# Mutating a nanobody against a SnoaL-like domain

The starting design is a nanobody (VHH) modelled with all three of its CDR loops against a SnoaL-like domain-containing protein from Pseudomonadota.

Target sequence: MDLKEIALAVKKANADNTTGQLLDTLYAEDCVSVEAACMPGNDSAETVGLDGIRAKHAWWEAEMEFLSGSIEGPHLHSDDRFALVFKSLIREKASGTEIPMEEVAIYTVRDGKIAREEFFYTM

Starting nanobody: EVQLVESGGGLVQPGRSLTLSCAASGFTFSFYLMGWYRQAPGKQRELVAAISSRSTNYADSVKGRFTISRDNAKNSIYLQMNSLRPEDTALYYCAANFIHFGSDRYWGQGTQVTVSS

Folding the sequences together gives this model.
Amino acid sequence: MDLKEIALAVKKANADNTTGQLLDTLYAEDCVSVEAACMPGNDSAETVGLDGIRAKHAWWEAEMEFLSGSIEGPHLHSDDRFALVFKSLIREKASGTEIPMEEVAIYTVRDGKIAREEFFYTM
Amino acid sequence: EVQLVESGGGLVQPGRSLTLSCAASGFTFSFYLMGWYRQAPGKQRELVAAISSRSTNYADSVKGRFTISRDNAKNSIYLQMNSLRPEDTALYYCAANFIHFGSDRYWGQGTQVTVSS
């Protein structure tokens, strides 16, 4: 698949809440996922490999609820990167707190697969 | 190392007020959802109030009486408890979790609030 086809597939999977299936088909086994901050006791914001990325998705599904939102893009950059802009309202299940979020996600493609995803946000 | 240190608990008469404080360290405070939970003897731990950067949520039993607030410069949250009732008697815990990508929720040791005549 070319860059634009991959970008549209990622956008659709996020809109359809099917990104778990995307990890099995469009992500490189050694993909690096990068957050905007480090976890306590961790000096890196990176998660390397699909097992770690799947664990992050499972945590999200267990602890958070998507209420509403939109996805802007894709915005293609060079021949190997694209950006999506997420605007969402989510609920933290344990507290019932509704949290508006806005973030930019930048994906890097290598050999027809997503090799890197970076998330840019504040709280 | 993550630390949450509660203070401000005590014994008070019904109708009186208390302010609880929780000082946090060991993480980037502004990225965390913060909250107050309480546990009365023989009961499950329950939400009292939670606060993000922009929104708050309260248990129905405390709405209009309790106010949660946040001071990112001091890495602290507060719980102003007005019109205290005997049923507010509990061990009050500060809690924190990272919303976007996370791990287990962090807890303080708790501060006791006792409302009794």

Residues are numbered sequentially along each chain, without an antibody numbering scheme. Every structure here, and every gain, loss or lack of change, is a computational estimate rather than a measurement.

In CDR1, F31 rests against target A36, A37, Y121 and M123. CDR2 follows the target's backbone, with S53, S55 and N57 hydrogen bonding to target M123, E98 and S95, respectively. In CDR3, I99 lies among target M64, I99 and M123, H100 hydrogen bonds to target E35 and E103, and R105 forms a salt bridge with target E92. Binder V2, Y32 and Y106 gather around target P40. Each candidate is built from the current lead and compared with it, beginning with this design.

## Candidate 1: F31I

F31I, in CDR1, is predicted to be harmful. The phenylalanine ring covers a mostly nonpolar patch formed by target A36, A37, Y121 and M123, whereas the isoleucine variant cannot be placed reliably. Isoleucine is also hydrophobic but is smaller and branches next to the backbone, which suggests that shape or reach matters here. F31 stays.

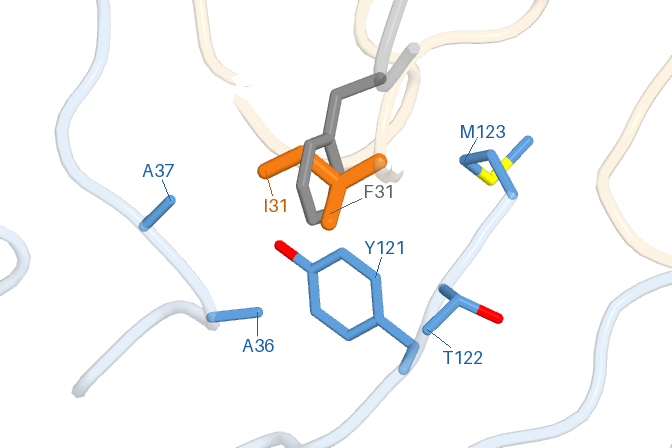
F31I beside target A36, A37, Y121 and M123, with the old side chain gray, the new one orange and target residues blue. The close-ups each come from a single predicted structure, whose polar contacts are dashed; the text follows the consensus of the predictions, so the two can differ.

## Candidate 2: N57V and S103M

Together, N57V in CDR2 and S103M in CDR3 are predicted to be harmful. N57 hydrogen bonds to the backbone of target S95 and lies along G96 and T97, while binder S103 only grazes target M39 and W59. Valine's side chain cannot make that hydrogen bond, a plausible cost, but the model is too uncertain to show what either replacement does. Neither is kept.

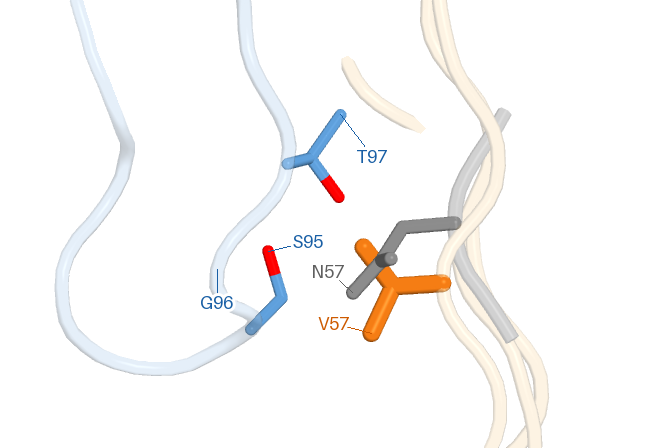
N57V next to target S95, G96 and T97.

## Candidate 3: S30R, F31L, F101A and G102P

The combination of S30R and F31L in CDR1 with F101A and G102P in CDR3 is predicted to be helpful. R30, like the serine, hardly reaches target M123. L31 keeps target A36 and Y121 and trades A37 and M123 for T122. A101 retains target E35 but gives up M39 and K56, while P102 settles against target K56 and W59, where glycine made little contact.

Elsewhere, binder R54 gains a salt bridge with target E102, and binder Y32 and L47 lose target P40 and S95, respectively. Proline may stiffen CDR3 while adding contact surface, although no single mutation can be credited. All four enter the current lead.

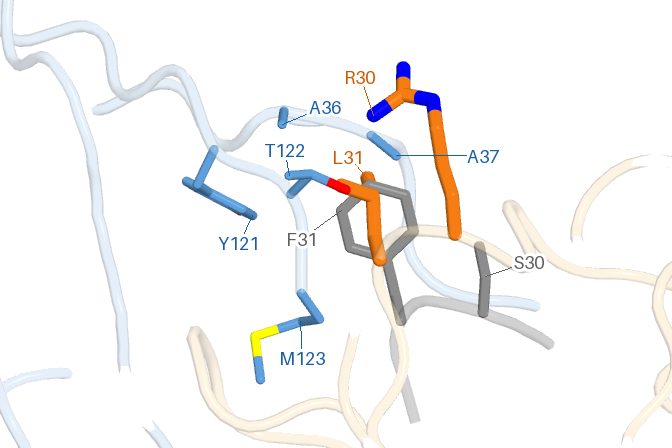
F31L and S30R with target A36, A37, Y121, T122 and M123.

## Candidate 4: R30I and L31N

Changing CDR1 with R30I and L31N is predicted to be harmful. Position 30 remains at the fringe of target M123. The clearer difference is at 31, where leucine sits against target A36, Y121 and T122 but asparagine only brushes A37 and M123. A polar amide probably suits this patch poorly, even though binder Y32 regains target P40. The current lead stands.

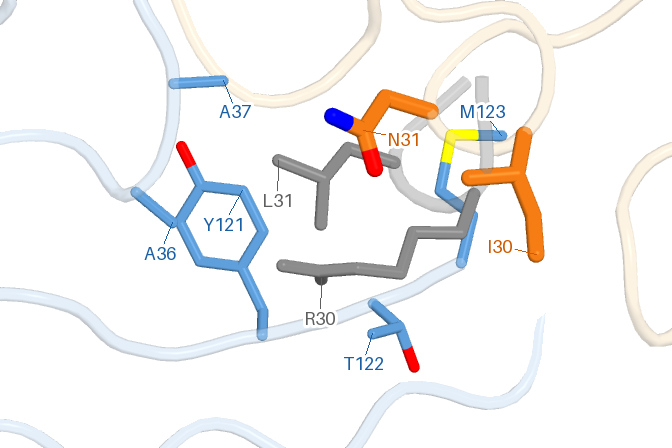
L31N and R30I near target A36, A37, Y121, T122 and M123.

## Candidate 5: H100R and R105Y

The CDR3 mutations H100R and R105Y are predicted to be helpful. In the current lead, H100 lies against target M101, Y121 and M123. Arginine keeps M101 and Y121 and forms salt bridges with target E35 and E103, its long, positively charged side chain being a natural match for those carboxylates.

At 105, tyrosine replaces the salt bridge to target E92 with a hydrogen bond and close packing. Binder I99 loses target M101, and binder A101 loses target E35. The new charge pairing may outweigh these losses, but the two mutations are not tested separately. Both are carried forward.

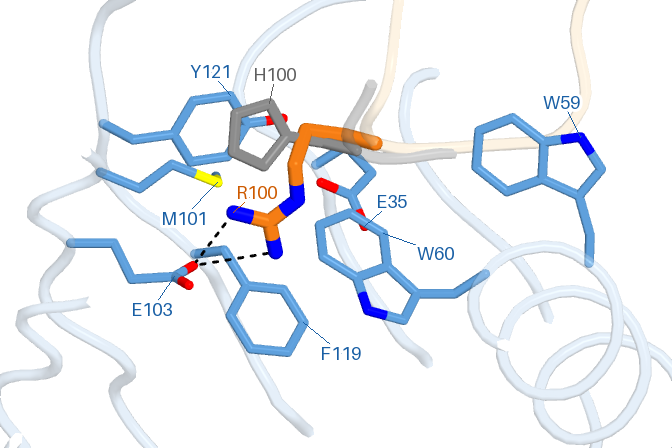
H100R among target E35, M101, E103 and Y121.

## Candidate 6: T28W, R30H, S103L and Y106F

A harmful effect is predicted for T28W and R30H in CDR1 combined with S103L and Y106F in CDR3. W28 and F106 keep their predecessors' contacts with target A37 and P40. H30 adds backbone hydrogen bonding with target T122 and M123, and L103 closes in on target M39, while binder P102 loses target K56. These mostly added contacts do not explain the result. The set is dropped.

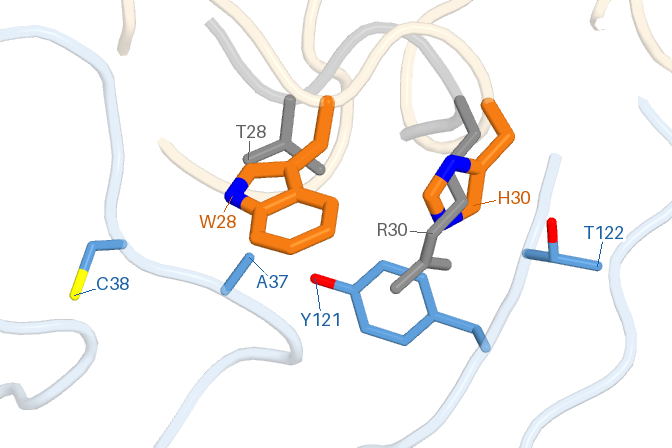
R30H and T28W beside target A37, C38, Y121 and T122.

## Candidate 7: A101F and Y105R

Restoring two starting CDR3 residues through A101F and Y105R is predicted to be harmful. Phenylalanine again reaches target E35, M39 and K56, where alanine has only glancing contacts, and R105 recovers its salt bridge with target E92. Binder I99 gains target W60 and I90, while binder R54 loses target P100. The contacts offer no clear cause, and a fuller interface need not fare better. A101 and Y105 remain.

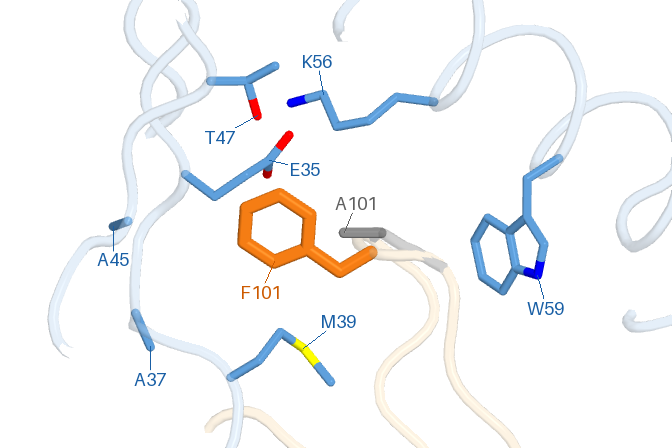
A101F facing target E35, M39, K56 and W59.

## Candidate 8: S53N, R54G, A101G and P102G

S53N and R54G in CDR2, with A101G and P102G in CDR3, are predicted to be very harmful. In the current lead, S53 hydrogen bonds to target M123, R54 meets target P100 and E102, and P102 leans on target K56 and W59. No dependable binding arrangement emerges for the variant. Three new glycines remove side chains and probably loosen both loops. The current lead is unchanged.

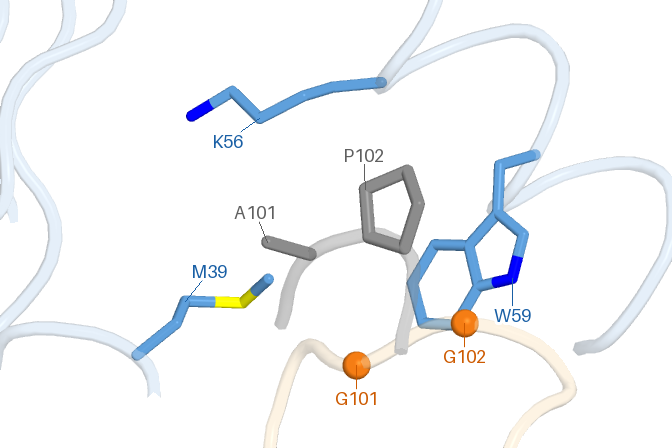
P102G and A101G, laid onto the earlier design's pose, near target M39, K56 and W59.

## Candidate 9: P102Q and S103V

The neighbouring CDR3 mutations P102Q and S103V are predicted to be strongly harmful. Proline's ring rests on target K56 and W59, whereas S103 is peripheral. The variant's position on the target is uncertain, so its contacts cannot be read. Losing proline's backbone restraint, or crowding the loop with a branched valine, could disturb CDR3. Both mutations are discarded.

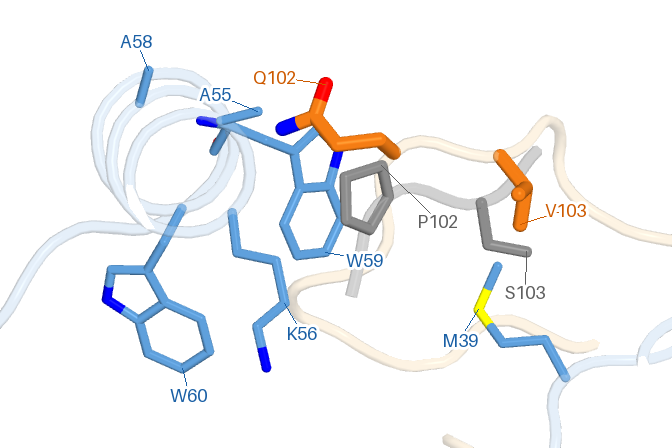
P102Q and S103V, overlaid on the earlier design's pose, with target M39, K56, W59 and W60.

## Candidate 10: S53Y and Y106V

Pairing S53Y in CDR2 with Y106V in CDR3 is predicted to be very harmful. The small S53 fits closely against target M123 and hydrogen bonds to its backbone, while Y106 covers target P40. The variant yields no trustworthy complex. Tyrosine may be too bulky at 53, and valine may be a poor substitute for an aromatic ring against proline. S53 and Y106 stay.

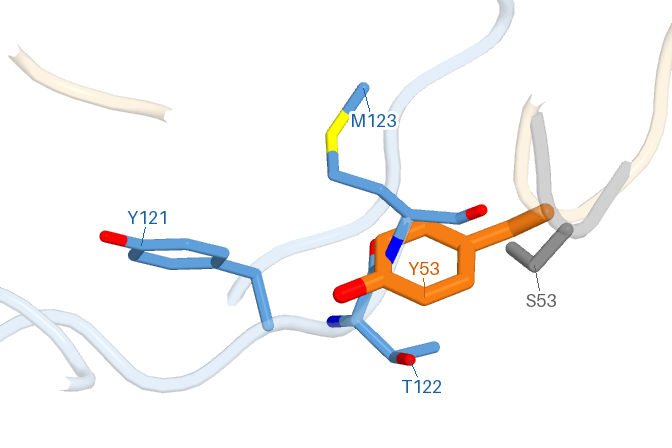
S53Y, placed on the earlier design's pose, beside target Y121, T122 and M123.

## Candidate 11: S52N and A101F

For S52N in CDR2 with A101F in CDR3, the predicted effect is severely harmful. S52 contacts target M123, and A101 only skims target M39, K56 and W59. Both replacements are larger and might crowd the interface, but the variant cannot be positioned well enough to check. A101F now appears in two unfavourable pairs, though never alone. Neither mutation is adopted.

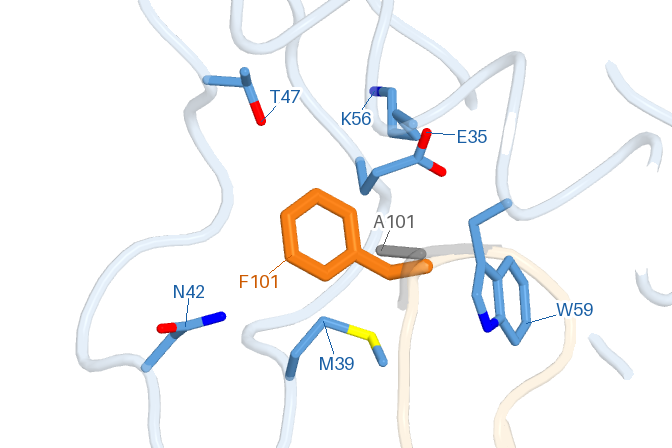
A101F surrounded by target E35, M39, N42, K56 and W59.

## Candidate 12: L31N, Y32F, S52N and R100H

Spanning all three CDRs, L31N, Y32F, S52N and R100H are predicted to be very harmful. They alter the residues that meet the target's A36/Y121 patch, P40, M123 and E35/E103 pair, respectively, and leave the binding mode unresolved. Histidine is shorter than arginine and mostly neutral, so lost salt bridges are a likely cost, as is a polar residue at 31. The current lead holds.

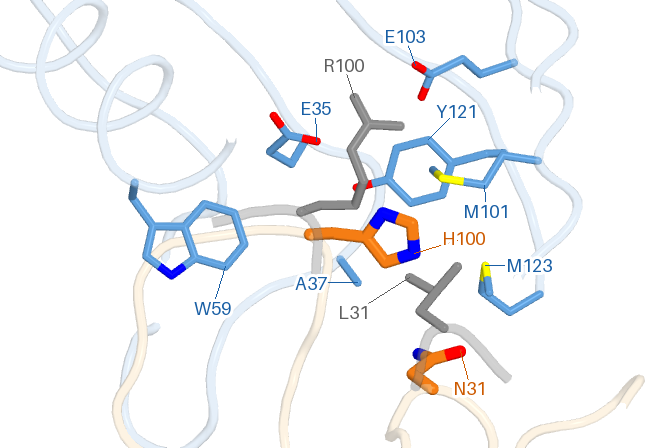
R100H and L31N with target E35, A37, E103, Y121 and M123.

## Candidate 13: N57R

On its own, N57R in CDR2 is predicted to be helpful. In the current lead, asparagine contacts only target T97. Arginine extends along target G96 and T97 and hydrogen bonds to the backbone of S95. Binder L33 also regains target E92, while binder S55 and I99 lose target P100 and I99, respectively.

The gain belongs to this one mutation. A longer hydrogen bond donor may reach the target loop more easily, although asparagine makes the same contacts in the starting design, so the explanation is incomplete. R57 joins the current lead.

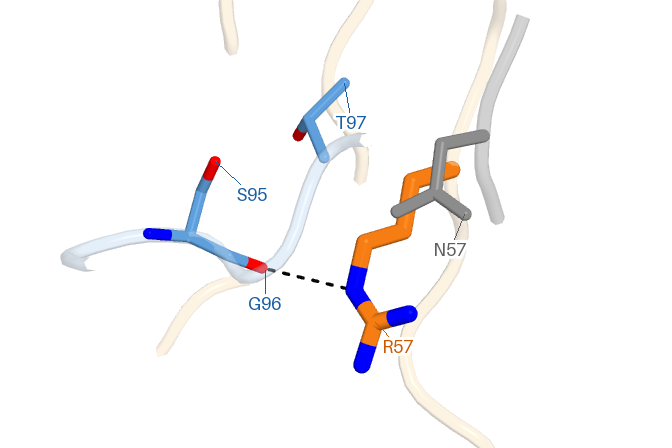
N57R along target S95, G96 and T97.

## Candidate 14: A50H

A50H, in CDR2, is predicted to be harmful. Histidine keeps alanine's contact with target T97 and adds a hydrogen bond to it, and binder R30, S55 and R57 gain contacts too. However, binder L33 loses target E92 and T97, and framework residue L47 loses target S95. The larger ring seems to win its hydrogen bond at the expense of its neighbours' packing. A50 is retained.

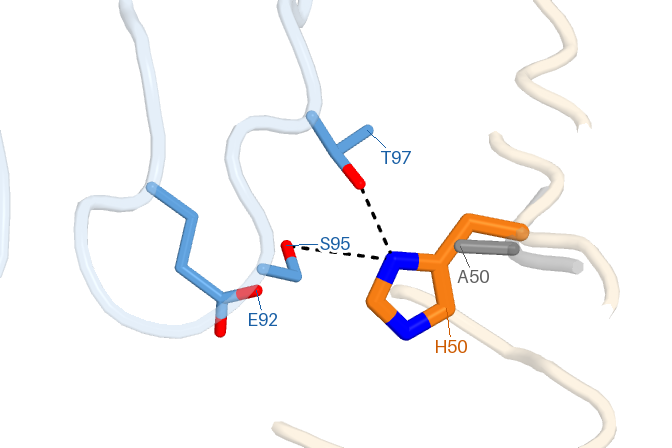
A50H beside target E92, S95 and T97.

## Candidate 15: R54M and I99L

A strongly harmful outcome is predicted for R54M in CDR2 with I99L in CDR3. M54 still lies against target P100. L99 keeps target M64 and M123 and adds target E92, I99 and M101, so the contacts do not account for the decline. Removing a positive charge near an acidic surface, or changing side-chain branching within CDR3, might contribute. The pair is set aside.

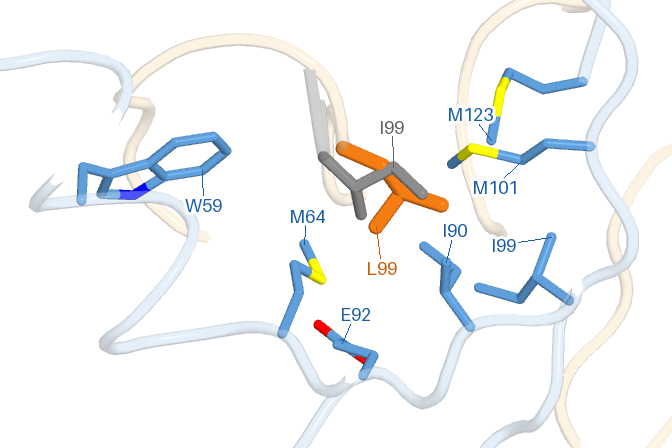
I99L among target M64, E92, I99, M101 and M123.

## Candidate 16: Y32F, R54G, R57N and P102G

Taken together, Y32F, R54G, R57N and P102G are predicted to be very harmful. F32 still meets target P40, and N57 preserves arginine's contacts with target S95, G96 and T97. The glycines change more: G54 scarcely reaches target P100, and G102 gives up proline's close fit against target K56 and W59. Binder F98 and S103 also leave target P40. Lost packing and looser loops are plausible causes, alongside the reversal of N57R. None is carried forward.

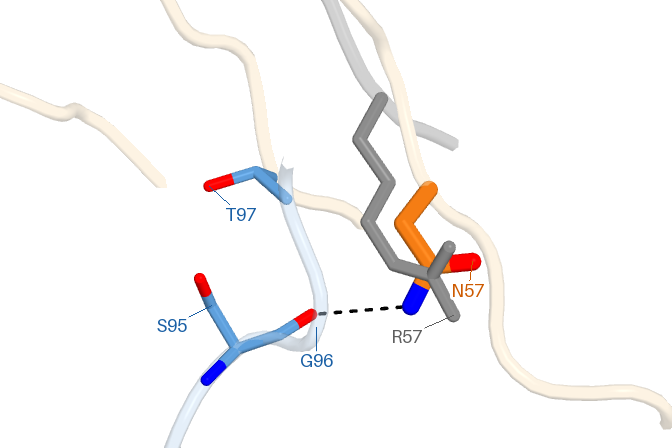
R57N next to target S95, G96 and T97.

## Candidate 17: L31Y and R100W

Introducing L31Y in CDR1 and R100W in CDR3 is predicted to be highly harmful. Y31 keeps target Y121 and swaps A36 for A37 and M123. W100 meets target W59, W60, M101 and Y121 but cannot form arginine's salt bridges with E35 and E103. The nanobody shifts: its L33 and A50 lose target I99 and T97, and its S53 loses the backbone-to-backbone hydrogen bond with target M123. Added aromatic surface apparently does not make up for these losses. The current lead stays.

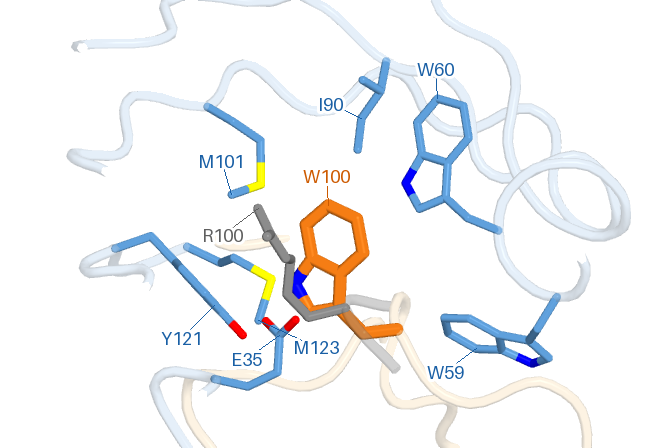
R100W with target E35, W59, W60, M101 and Y121.

## The final design

The best design is candidate 13, which carries S30R, F31L, N57R, H100R, F101A, G102P and R105Y. It is predicted to be far better than the start, and its interface is modelled with confidence.

Final nanobody: EVQLVESGGGLVQPGRSLTLSCAASGFTFRLYLMGWYRQAPGKQRELVAAISSRSTRYADSVKGRFTISRDNAKNSIYLQMNSLRPEDTALYYCAANFIRAPSDYYWGQGTQVTVSS

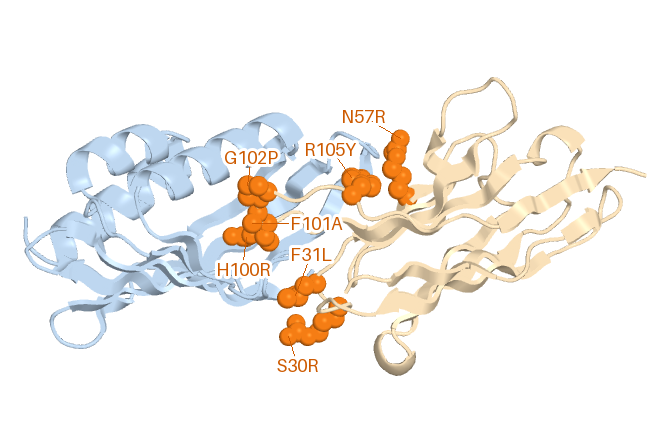
The whole final complex, with the target pale blue, the binder pale orange and side chains that differ from the start as orange spheres.

## What the predictions favor against this target

In CDR3, the predictions favor a long, positive side chain at 100 to pair with target E35 and E103. Around it, they favor isoleucine at 99 against target M64 and M123, a small alanine at 101, proline at 102 against target K56 and W59, tyrosine at 105 for target E92, and an aromatic ring at 106 over target P40. In CDR1, leucine at 31 suits the patch at target A36 and Y121.

In CDR2, they favor small residues at 50, 52 and 53, serines at 53 and 55 to hydrogen bond with the target's backbone, and arginines at 54, beside target P100, and at 57, along target S95 to T97.

They disfavor isoleucine or asparagine at 31, added bulk at 50, 52 or 53, glycine at 54 or 102, and loss of the charge at 100. Only F31I, N57R and A50H are tested alone, so the other preferences are inferred from combinations and modelled contacts. Extra contacts alone are a poor guide: the favored designs match the target's charges and backbone groups while preserving the close fit of the loops.